Side-chain changes in an antibody Fv designed against a GreA/GreB C-terminal domain protein

A loop proline, flanked by methionine and alanine, marks the site on this target, a transcription elongation factor GreA/GreB C-terminal domain-containing protein from Cytophagales. All structures and binding effects described here are computed, and none has been measured.

Target sequence: MKGEANQVLLSEEDHRLLTALTENVSAQGNQQEMTLSYEISRAKVLPNDKMPSGAVRLNSQVKVKDLDSNREMQITIVLPQFADVKQNKISVLTPMGSALIGLSEGNKIAWKMPAGIRNLEVLEVTYLGE

Starting Fv: VH: EVKLLESGPGLVQPSQTLSLTCTVSGFSLTDYVVSWVRQPPGKGLEWIAAIWDDGLIFYNSALKSRLSINRDTSKSQVFLKMNSLQTEDTAIYFCTRSDDDSPFYYWGPGTMVTVSS VL: DIQMTQSPPSLSASLGDKVTITCQASQDSSSFVAWYQQKPGKAPRQLIRYTDTLLLGTPSRFSGSGSGRDFSFSISNVASEDIASYYCLQSGTDVTFGAGTKLEIK

Backbone model:
Amino acid sequence: MKGEANQVLLSEEDHRLLTALTENVSAQGNQQEMTLSYEISRAKVLPNDKMPSGAVRLNSQVKVKDLDSNREMQITIVLPQFADVKQNKISVLTPMGSALIGLSEGNKIAWKMPAGIRNLEVLEVTYLGE
Amino acid sequence: EVKLLESGPGLVQPSQTLSLTCTVSGFSLTDYVVSWVRQPPGKGLEWIAAIWDDGLIFYNSALKSRLSINRDTSKSQVFLKMNSLQTEDTAIYFCTRSDDDSPFYYWGPGTMVTVSS
Amino acid sequence: DIQMTQSPPSLSASLGDKVTITCQASQDSSSFVAWYQQKPGKAPRQLIRYTDTLLLGTPSRFSGSGSGRDFSFSISNVASEDIASYYCLQSGTDVTFGAGTKLEIK
């Protein structure tokens, strides 16, 4: 999903929160939760204070470029209870949120969506705090 | 030449399960995503489900609890099941394939499904 | 889910007119908007992708524009073969069609 060349980095706190969020995923549960569970299991976990500034974390504002259309968007990745579509706060459980969590500035991914592939690049990450 | 062809039961009763087949040719299911889209008579288009080349599945969230999409890549067939049918599920059902950068580019002619007692 | 509010629901035009159809997304769709033409009894045909990019074979009298939440589709010099229903599609985060616009020639 995120390509094997991309290292997934999670803070200790994000690893704990995401693990708890996905711990009851069934075989017929949310497919994005199953994919996210895999990404969590392979992630490199760092202490919160050692996280690189360009890493996508929960409560990070992310500027993303679609490499096929050259168009940009800005979204904030949050836990499901803080999702607010009108403020561009998207749940980490959505396809886009799951695709981006744990990536870093400069990472490129090819992410499958219902209507096609989106080739995306993480341009800027602003961590807004816990 | 890329072709998609839907087949289904035509008339079904409420509460029954709809089973649809999309038979494709001119491409391999292991290379492209195929979707189902429906259109109630006189109304607009509604995306239902998609299945990717590697088997990744997406469902319309409003319908997800009633849907199952599968495929048999060796027979070039994609299957859609929808349980607990209601009269509101009466529609033409299309299968469609996205092109590399164009969503829902190739379409079958559709198959009419009428849900009536 | 993103909602797409398409207007008007129907149009009546004379040959040679310019017509414009709009779609408004309930949130920023990142310009992943396509436009489809559907003639009676036929499957939809894609005319435009990425808001404003005409597909090969789409006549140049068709055009699209927009950004953010507001998108427009226009036909200049309407011809009799343009009798159809037209749909917008948003595919940026999920998949949502507009309700459609039926074009008739008077």
């Amino acid at each position: 999903m995120k390509g094997e060349a991309n290292q997934v980095l999670l803070s200790e706190e994000d690893h704990r929160l995401l693990t708890a969020l996905t711990e009851n995923v069934s075989a017929q549960g949310n497919q994005q939760e199953m994919t996210l569970s895999y990404e969590i299991s392979r992630a490199k976990v760092l202490p919160n204070d050692k996280m690189p500034s360009g890493a996508v974390r929960l409560n990070s504002q992310v500027k993303v470029k679609d490499l096929d259309s050259n168009r940009e968007m800005q979204i904030t990745i949050v836990l499901p209870q803080f999702a607010d579509v009108k403020q561009n706060k998207i749940s980490v459980l959505t396809p886009m949120g799951s695709a981006l969590i744990g990536l870093s500035e400069g990472n490129k991914i090819a992410w499958k969506m219902p209507a096609g592939i989106r080739n995306l690049e993480v341009l800027e990450v602003t961590y807004l705090g816990e | 030449e890329v072709k998609l062809l839907e087949s289904g039961p035509g008339l079904v009763q409420p509460s029954q399960t709809l089973s649809l087949t999309c038979t494709v040719s001119g491409f391999s299911l292991t290379d492209y995503v195929v979707s189902w889209v429906r259109q109630p008579p006189g109304k607009g288009l509604e995306w239902i489900a998609a299945i990717w080349d590697d088997g990744l599945i997406f469902y319309n969230s409003a319908l997800k609890s009633r849907l199952s999409i599968n495929r048999d890549t060796s027979k070039s067939q994609v299957f859609l099941k929808m349980n607990s049918l209601q009269t509101e599920d009466t529609a033409i059902y299309f299968c469609t394939r996205s092109d590399d950068d164009s969503p829902f580019y190739y379409w079958g002619p559709g198959t009419m499904v009428t849900v009536s007692s | 889910d993103i909602q797409m509010t398409q207007s008007p629901p129907s149009l009546s035009a004379s040959l040679g007119d310019k017509v414009t159809i709009t779609c408004q997304a309930s949130q920023d769709s990142s310009s992943f908007v396509a436009w489809y033409q559907q003639k009676p009894g036929k499957a939809p045909r894609q005319l435009i992708r990425y808001t404003d990019t005409l597909l090969l074979g789409t006549p140049s009298r068709f055009s699209g524009s927009g950004s953010g939440r507001d998108f427009s589709f226009s036909i200049s010099n309407v011809a009799s073969e343009d009798i159809a229903s037209y749909y917008c599609l948003q595919s940026g985060t999920d998949v949502t069609f507009g309700a459609g616009t039926k074009l008739e020639i008077k």

Antibody residues carry the prefix H: (heavy) or L: (light), and target residues have none. Numbering runs sequentially along each chain and follows no antibody scheme. At the start, the proline, Pro114, lies against H:Trp47, H:Ala50, H:Phe58 and L:Val95. Nearby, Lys112 forms salt bridges with H:Asp53 and H:Asp54, while L:Phe32 rests on Asp66 and Arg118. Each trial is made from, and compared with, the best design so far, called the parent sequence.

Trial 1. L:Q27V scores above the parent sequence. Glutamine at this CDR-L1 position touches Val85, whereas valine reaches both Val85 and Ile90. A branched, nonpolar side chain probably suits these aliphatic neighbours better than an amide does. The change is carried forward.

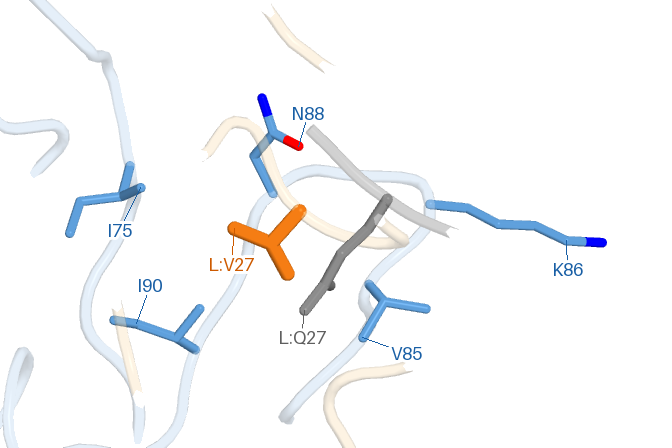
L:Q27V near Val85 and Ile90, with the old side chain gray, the new one orange and target residues blue. Dashes in these pictures mark polar contacts in a single prediction; the text counts only contacts that most of the models share.

Trial 2. With H:F58Y, computed binding goes up. Phenylalanine in CDR-H2 lies against Gln32, Met113 and Pro114. Tyrosine keeps these contacts, adds Pro95 and Lys112, and hydrogen-bonds to the Lys112 backbone. Its hydroxyl appears to supply a polar anchor without sacrificing ring packing, and the change is retained.

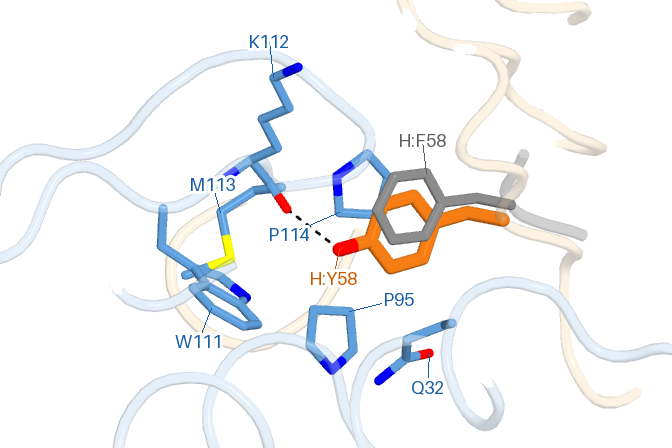
H:F58Y with Pro95, Lys112, Met113 and Pro114.

Trial 3. The predicted effect of H:G55Y/L:F32P is negative. In CDR-H2, where glycine only grazed Gln31, tyrosine makes a backbone hydrogen bond to it. In CDR-L1, proline gives up the phenylalanine's packing on Asp66 and scarcely reaches Arg118. The Fv shifts, and both salt bridges to Lys112 disappear. Losing the ring is a plausible cost, although the two changes cannot be separated. Neither is kept.

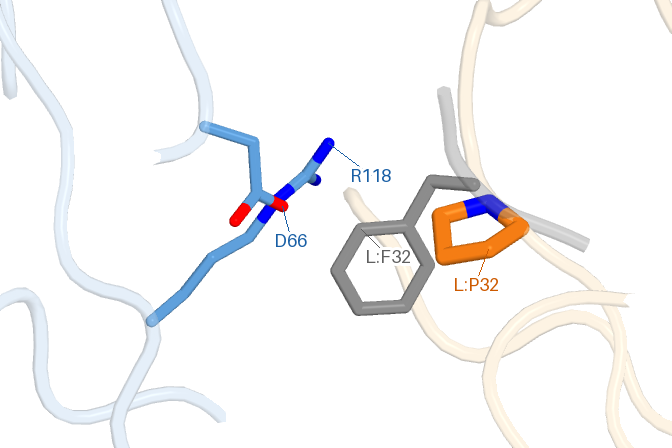
L:F32P with Asp66 and Arg118.

Trial 4. L:F32L/L:V95F scores far below the parent sequence. The pair removes the ring beside Asp66 and Arg118 and adds one in CDR-L3, where valine touched Pro114. Lost packing or crowding could be responsible, but the variant cannot be placed reliably on the target, so its contacts offer no explanation. The parent sequence stands.

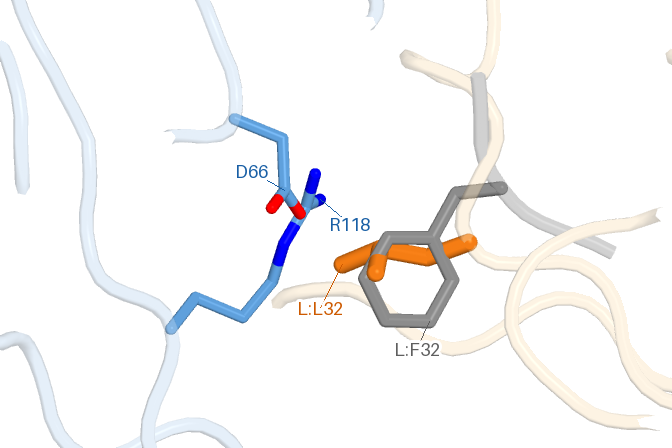
L:F32L laid onto the earlier design's pose, near Asp66 and Arg118.

Trial 5. With L:G92F, the modelled interface improves. Glycine in CDR-L3 offers only a backbone hydrogen bond to Arg118. Phenylalanine instead settles against Met73, Ile75, Ile90 and Met96, and neighbouring L:Ser91 picks up a hydrogen bond to Arg118. Covering this hydrophobic patch likely outweighs the contacts lost nearby. The change joins the parent sequence.

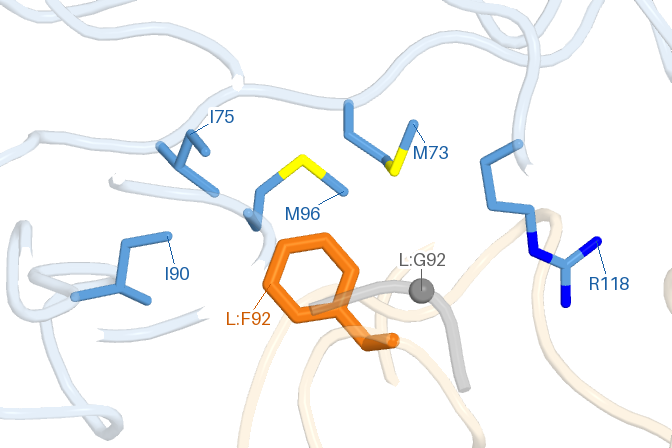
L:G92F among Met73, Ile75, Ile90, Met96 and Arg118.

Trial 6. H:Y58R sends computed binding sharply down. Arginine only brushes Pro95 and Pro114, losing the tyrosine's packing on Met113 and its bond to the Lys112 backbone. A flexible, charged chain seems a poor substitute for a flat ring on this largely nonpolar surface. Tyrosine stays.

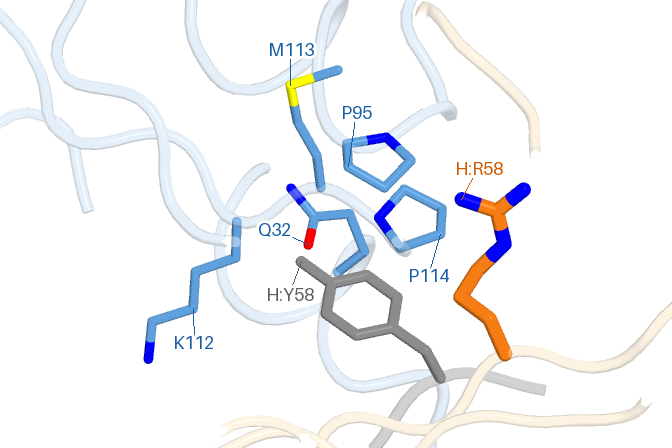
H:Y58R with Pro95, Lys112, Met113 and Pro114.

Trial 7. H:G55Q scores about level with the parent sequence. Glycine has no persistent target contact here, and glutamine only skims Gln31. The Lys112 salt bridges vanish, as in trial 3, while light-chain contacts with Val85 and Asp66 return. Either these effects offset each other or the bridges contribute little. The change is not adopted.

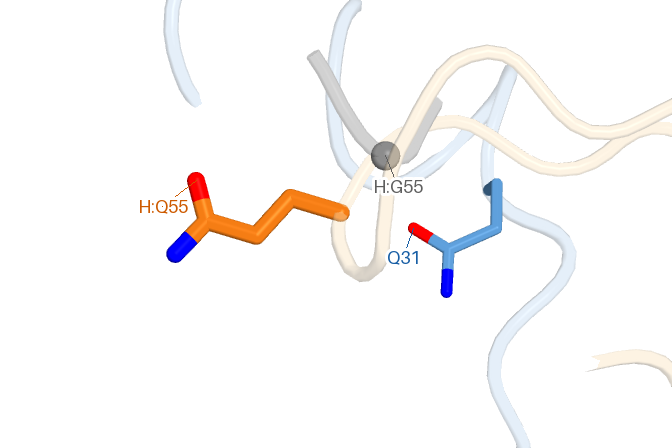
H:G55Q near Gln31, with the old binder laid onto the new pose.

Trial 8. For H:Y58G/L:F32V, the predicted effect is strongly negative. Glycine loses all of the tyrosine's contacts, and valine touches Arg71 in place of the phenylalanine's Met73, Met96 and Arg118. The pose moves, and H:Trp52 leaves Gly116 and Ile117. Removing both rings probably strips support from two parts of the site, in unknown proportions. The pair is discarded.

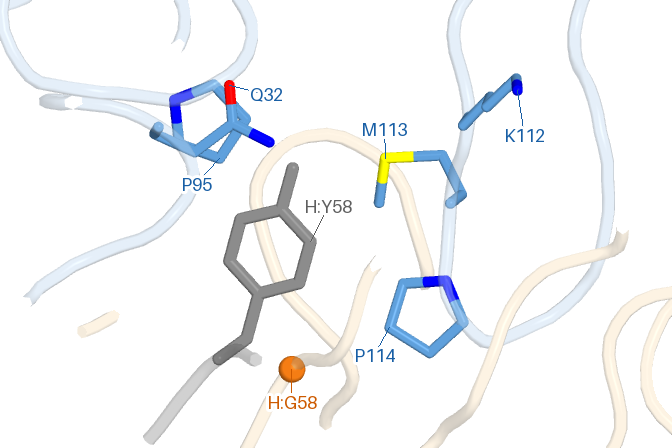
H:Y58G with Pro95, Lys112, Met113 and Pro114.

Trial 9. L:S30G leaves computed binding essentially unchanged. Serine in CDR-L1 sits at the fringe of Arg71 and Glu72, and glycine at the fringe of Glu72 and Met73. Neighbouring residues trade some contacts, but this side chain appears to carry little of the interface. Serine remains.

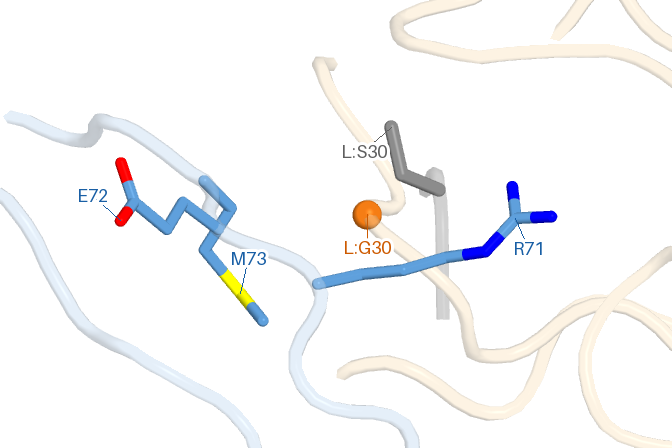
L:S30G near Arg71, Glu72 and Met73.

Trial 10. The reversion H:Y58F scores below the parent sequence. Phenylalanine packs against Lys112, Met113 and Pro114, but the Pro95 contact and the hydrogen bond to the Lys112 backbone are gone. This agrees with trial 2 in suggesting a useful role for the hydroxyl, and tyrosine is kept.

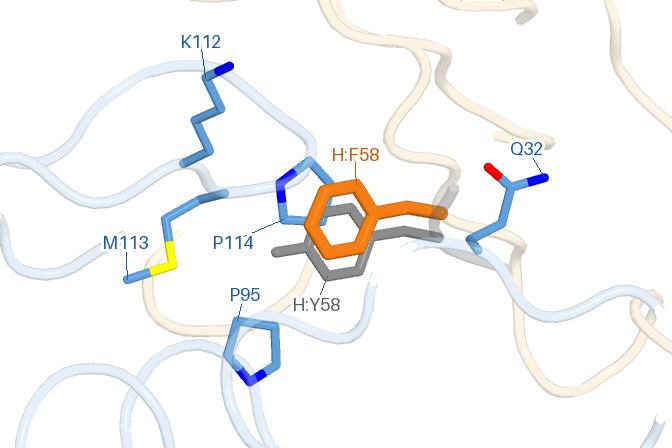
H:Y58F with Pro95, Lys112, Met113 and Pro114.

Trial 11. With H:S35N/H:S98T, the modelled interface deteriorates. Asparagine in CDR-H1 bonds to the backbone of Pro114, which serine hardly reached. Threonine in CDR-H3 preserves the serine's bond to the Ala115 backbone and adds packing there. Farther away, framework L:Arg69 loses touch with Lys86. The local gains do not explain the result, and neither change is taken forward.

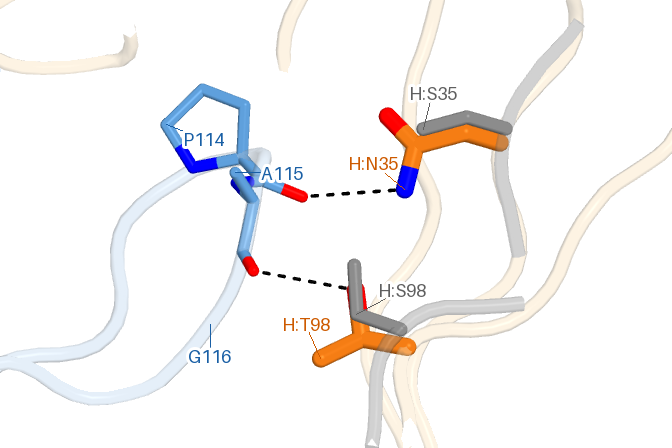
H:S35N/H:S98T beside Pro114, Ala115 and Gly116.

Trial 12. The predicted effect of L:S31F/L:F32Y is positive. In CDR-L1, L:Phe31 gives up the serine's hydrogen bond to Asp66 but keeps its packing on Asp66 and Arg71 and extends to Met73. L:Tyr32 now bonds to Asp66 and still lies against Met73 and Arg118, though no longer Met96. The pair may work by enlarging the covered surface while keeping a polar partner for the carboxylate, so neither change can be credited alone. Both enter the parent sequence.

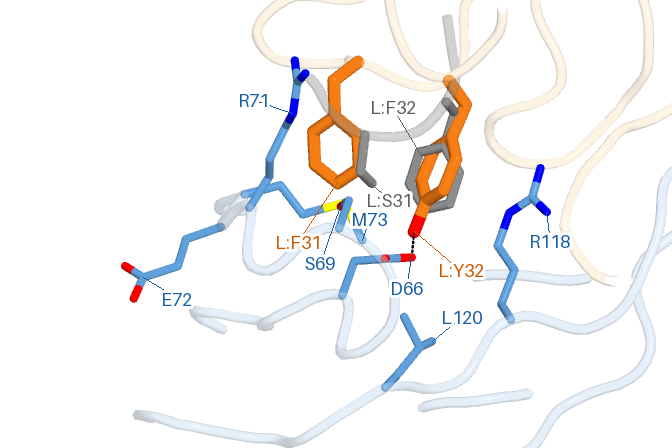
L:S31F/L:F32Y with Asp66, Arg71, Met73 and Arg118.

Trial 13. Computed binding goes down with L:Y32L. Leucine retains contact with Arg118 but loses Met73 and Asp66, including the hydrogen bond. Shorter and without a hydroxyl, it seems unable to span this mixed polar and nonpolar surface. Tyrosine is retained.

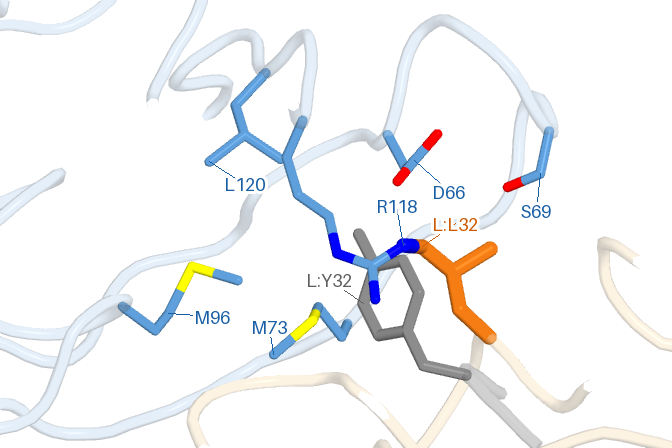
L:Y32L with Asp66, Met73 and Arg118.

Trial 14. H:Y58F/L:L55E has a roughly neutral predicted effect. Phenylalanine again forfeits the bond to Lys112, while lying against Gln32, Pro95, Met113 and Pro114. In CDR-L2, neither leucine nor glutamate makes lasting contact with the target. The contacts do not show why this differs from trial 10, so the hydroxyl's benefit may depend on context. The parent sequence is unchanged.

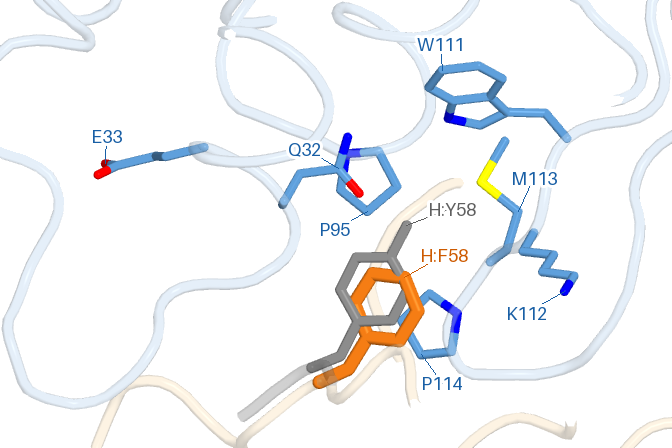
H:Y58F with Gln32, Pro95, Lys112, Met113 and Pro114.

Trial 15. H:S98N/L:D28N scores above the parent sequence. In CDR-H3, asparagine loses the serine's bond to the Ala115 backbone and only grazes Ala115 and Gly116, while H:Pro103 replaces H:Phe104 against Ala115. In CDR-L1, asparagine keeps the aspartate's backbone bond to Asn88 and removes a negative charge. L:Phe92 also gains a backbone bond to Arg118. The benefit may be indirect and cannot be assigned to either change. Both are kept.

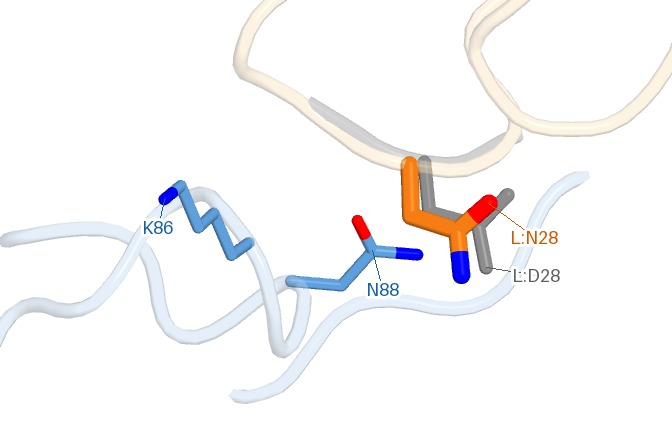
L:D28N near Lys86 and Asn88.

The best design overall is that of trial 15, which carries H:F58Y/H:S98N/L:Q27V/L:D28N/L:S31F/L:F32Y/L:G92F. It scores far above the starting Fv, and its interface is predicted with confidence.

Final Fv: VH: EVKLLESGPGLVQPSQTLSLTCTVSGFSLTDYVVSWVRQPPGKGLEWIAAIWDDGLIYYNSALKSRLSINRDTSKSQVFLKMNSLQTEDTAIYFCTRNDDDSPFYYWGPGTMVTVSS VL: DIQMTQSPPSLSASLGDKVTITCQASVNSSFYVAWYQQKPGKAPRQLIRYTDTLLLGTPSRFSGSGSGRDFSFSISNVASEDIASYYCLQSFTDVTFGAGTKLEIK

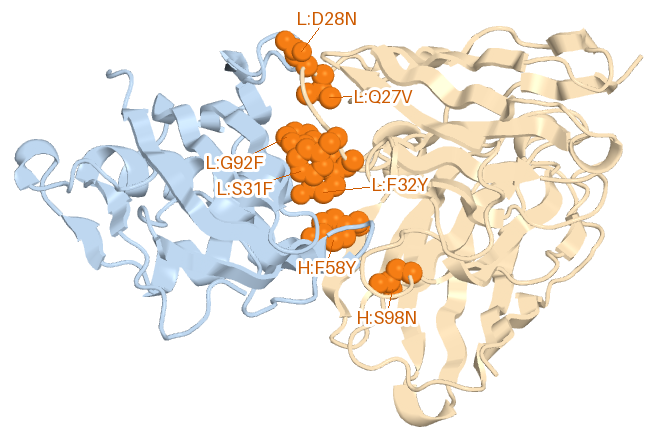
The final complex, with the target pale blue, the binder pale orange and side chains that differ from the start as orange spheres.

For this target, the predictions favor aromatic side chains in three areas. H:58 needs a ring against Pro95, Met113 and Pro114, preferably tyrosine, which also bonds to the Lys112 backbone. L:92 favors phenylalanine on the patch formed by Met73, Ile75, Ile90 and Met96. At L:31 and L:32, phenylalanine and tyrosine together cover Asp66, Arg71, Met73 and Arg118, with a hydrogen bond to Asp66. A small nonpolar residue suits L:27 beside Val85, and asparagines at H:98 and L:28 are favored as a pair. H:Trp52, on the Lys112–Ile117 loop, and L:Asp52, paired with Arg71, are part of both the starting and final interfaces but are untested.

The predictions argue against losing the ring at H:58 or L:32, since every variant that does so scores below its parent sequence. The peripheral changes H:G55Q and L:S30G bring no computed gain, and added contacts along the Pro114–Ala115 backbone do not guarantee one.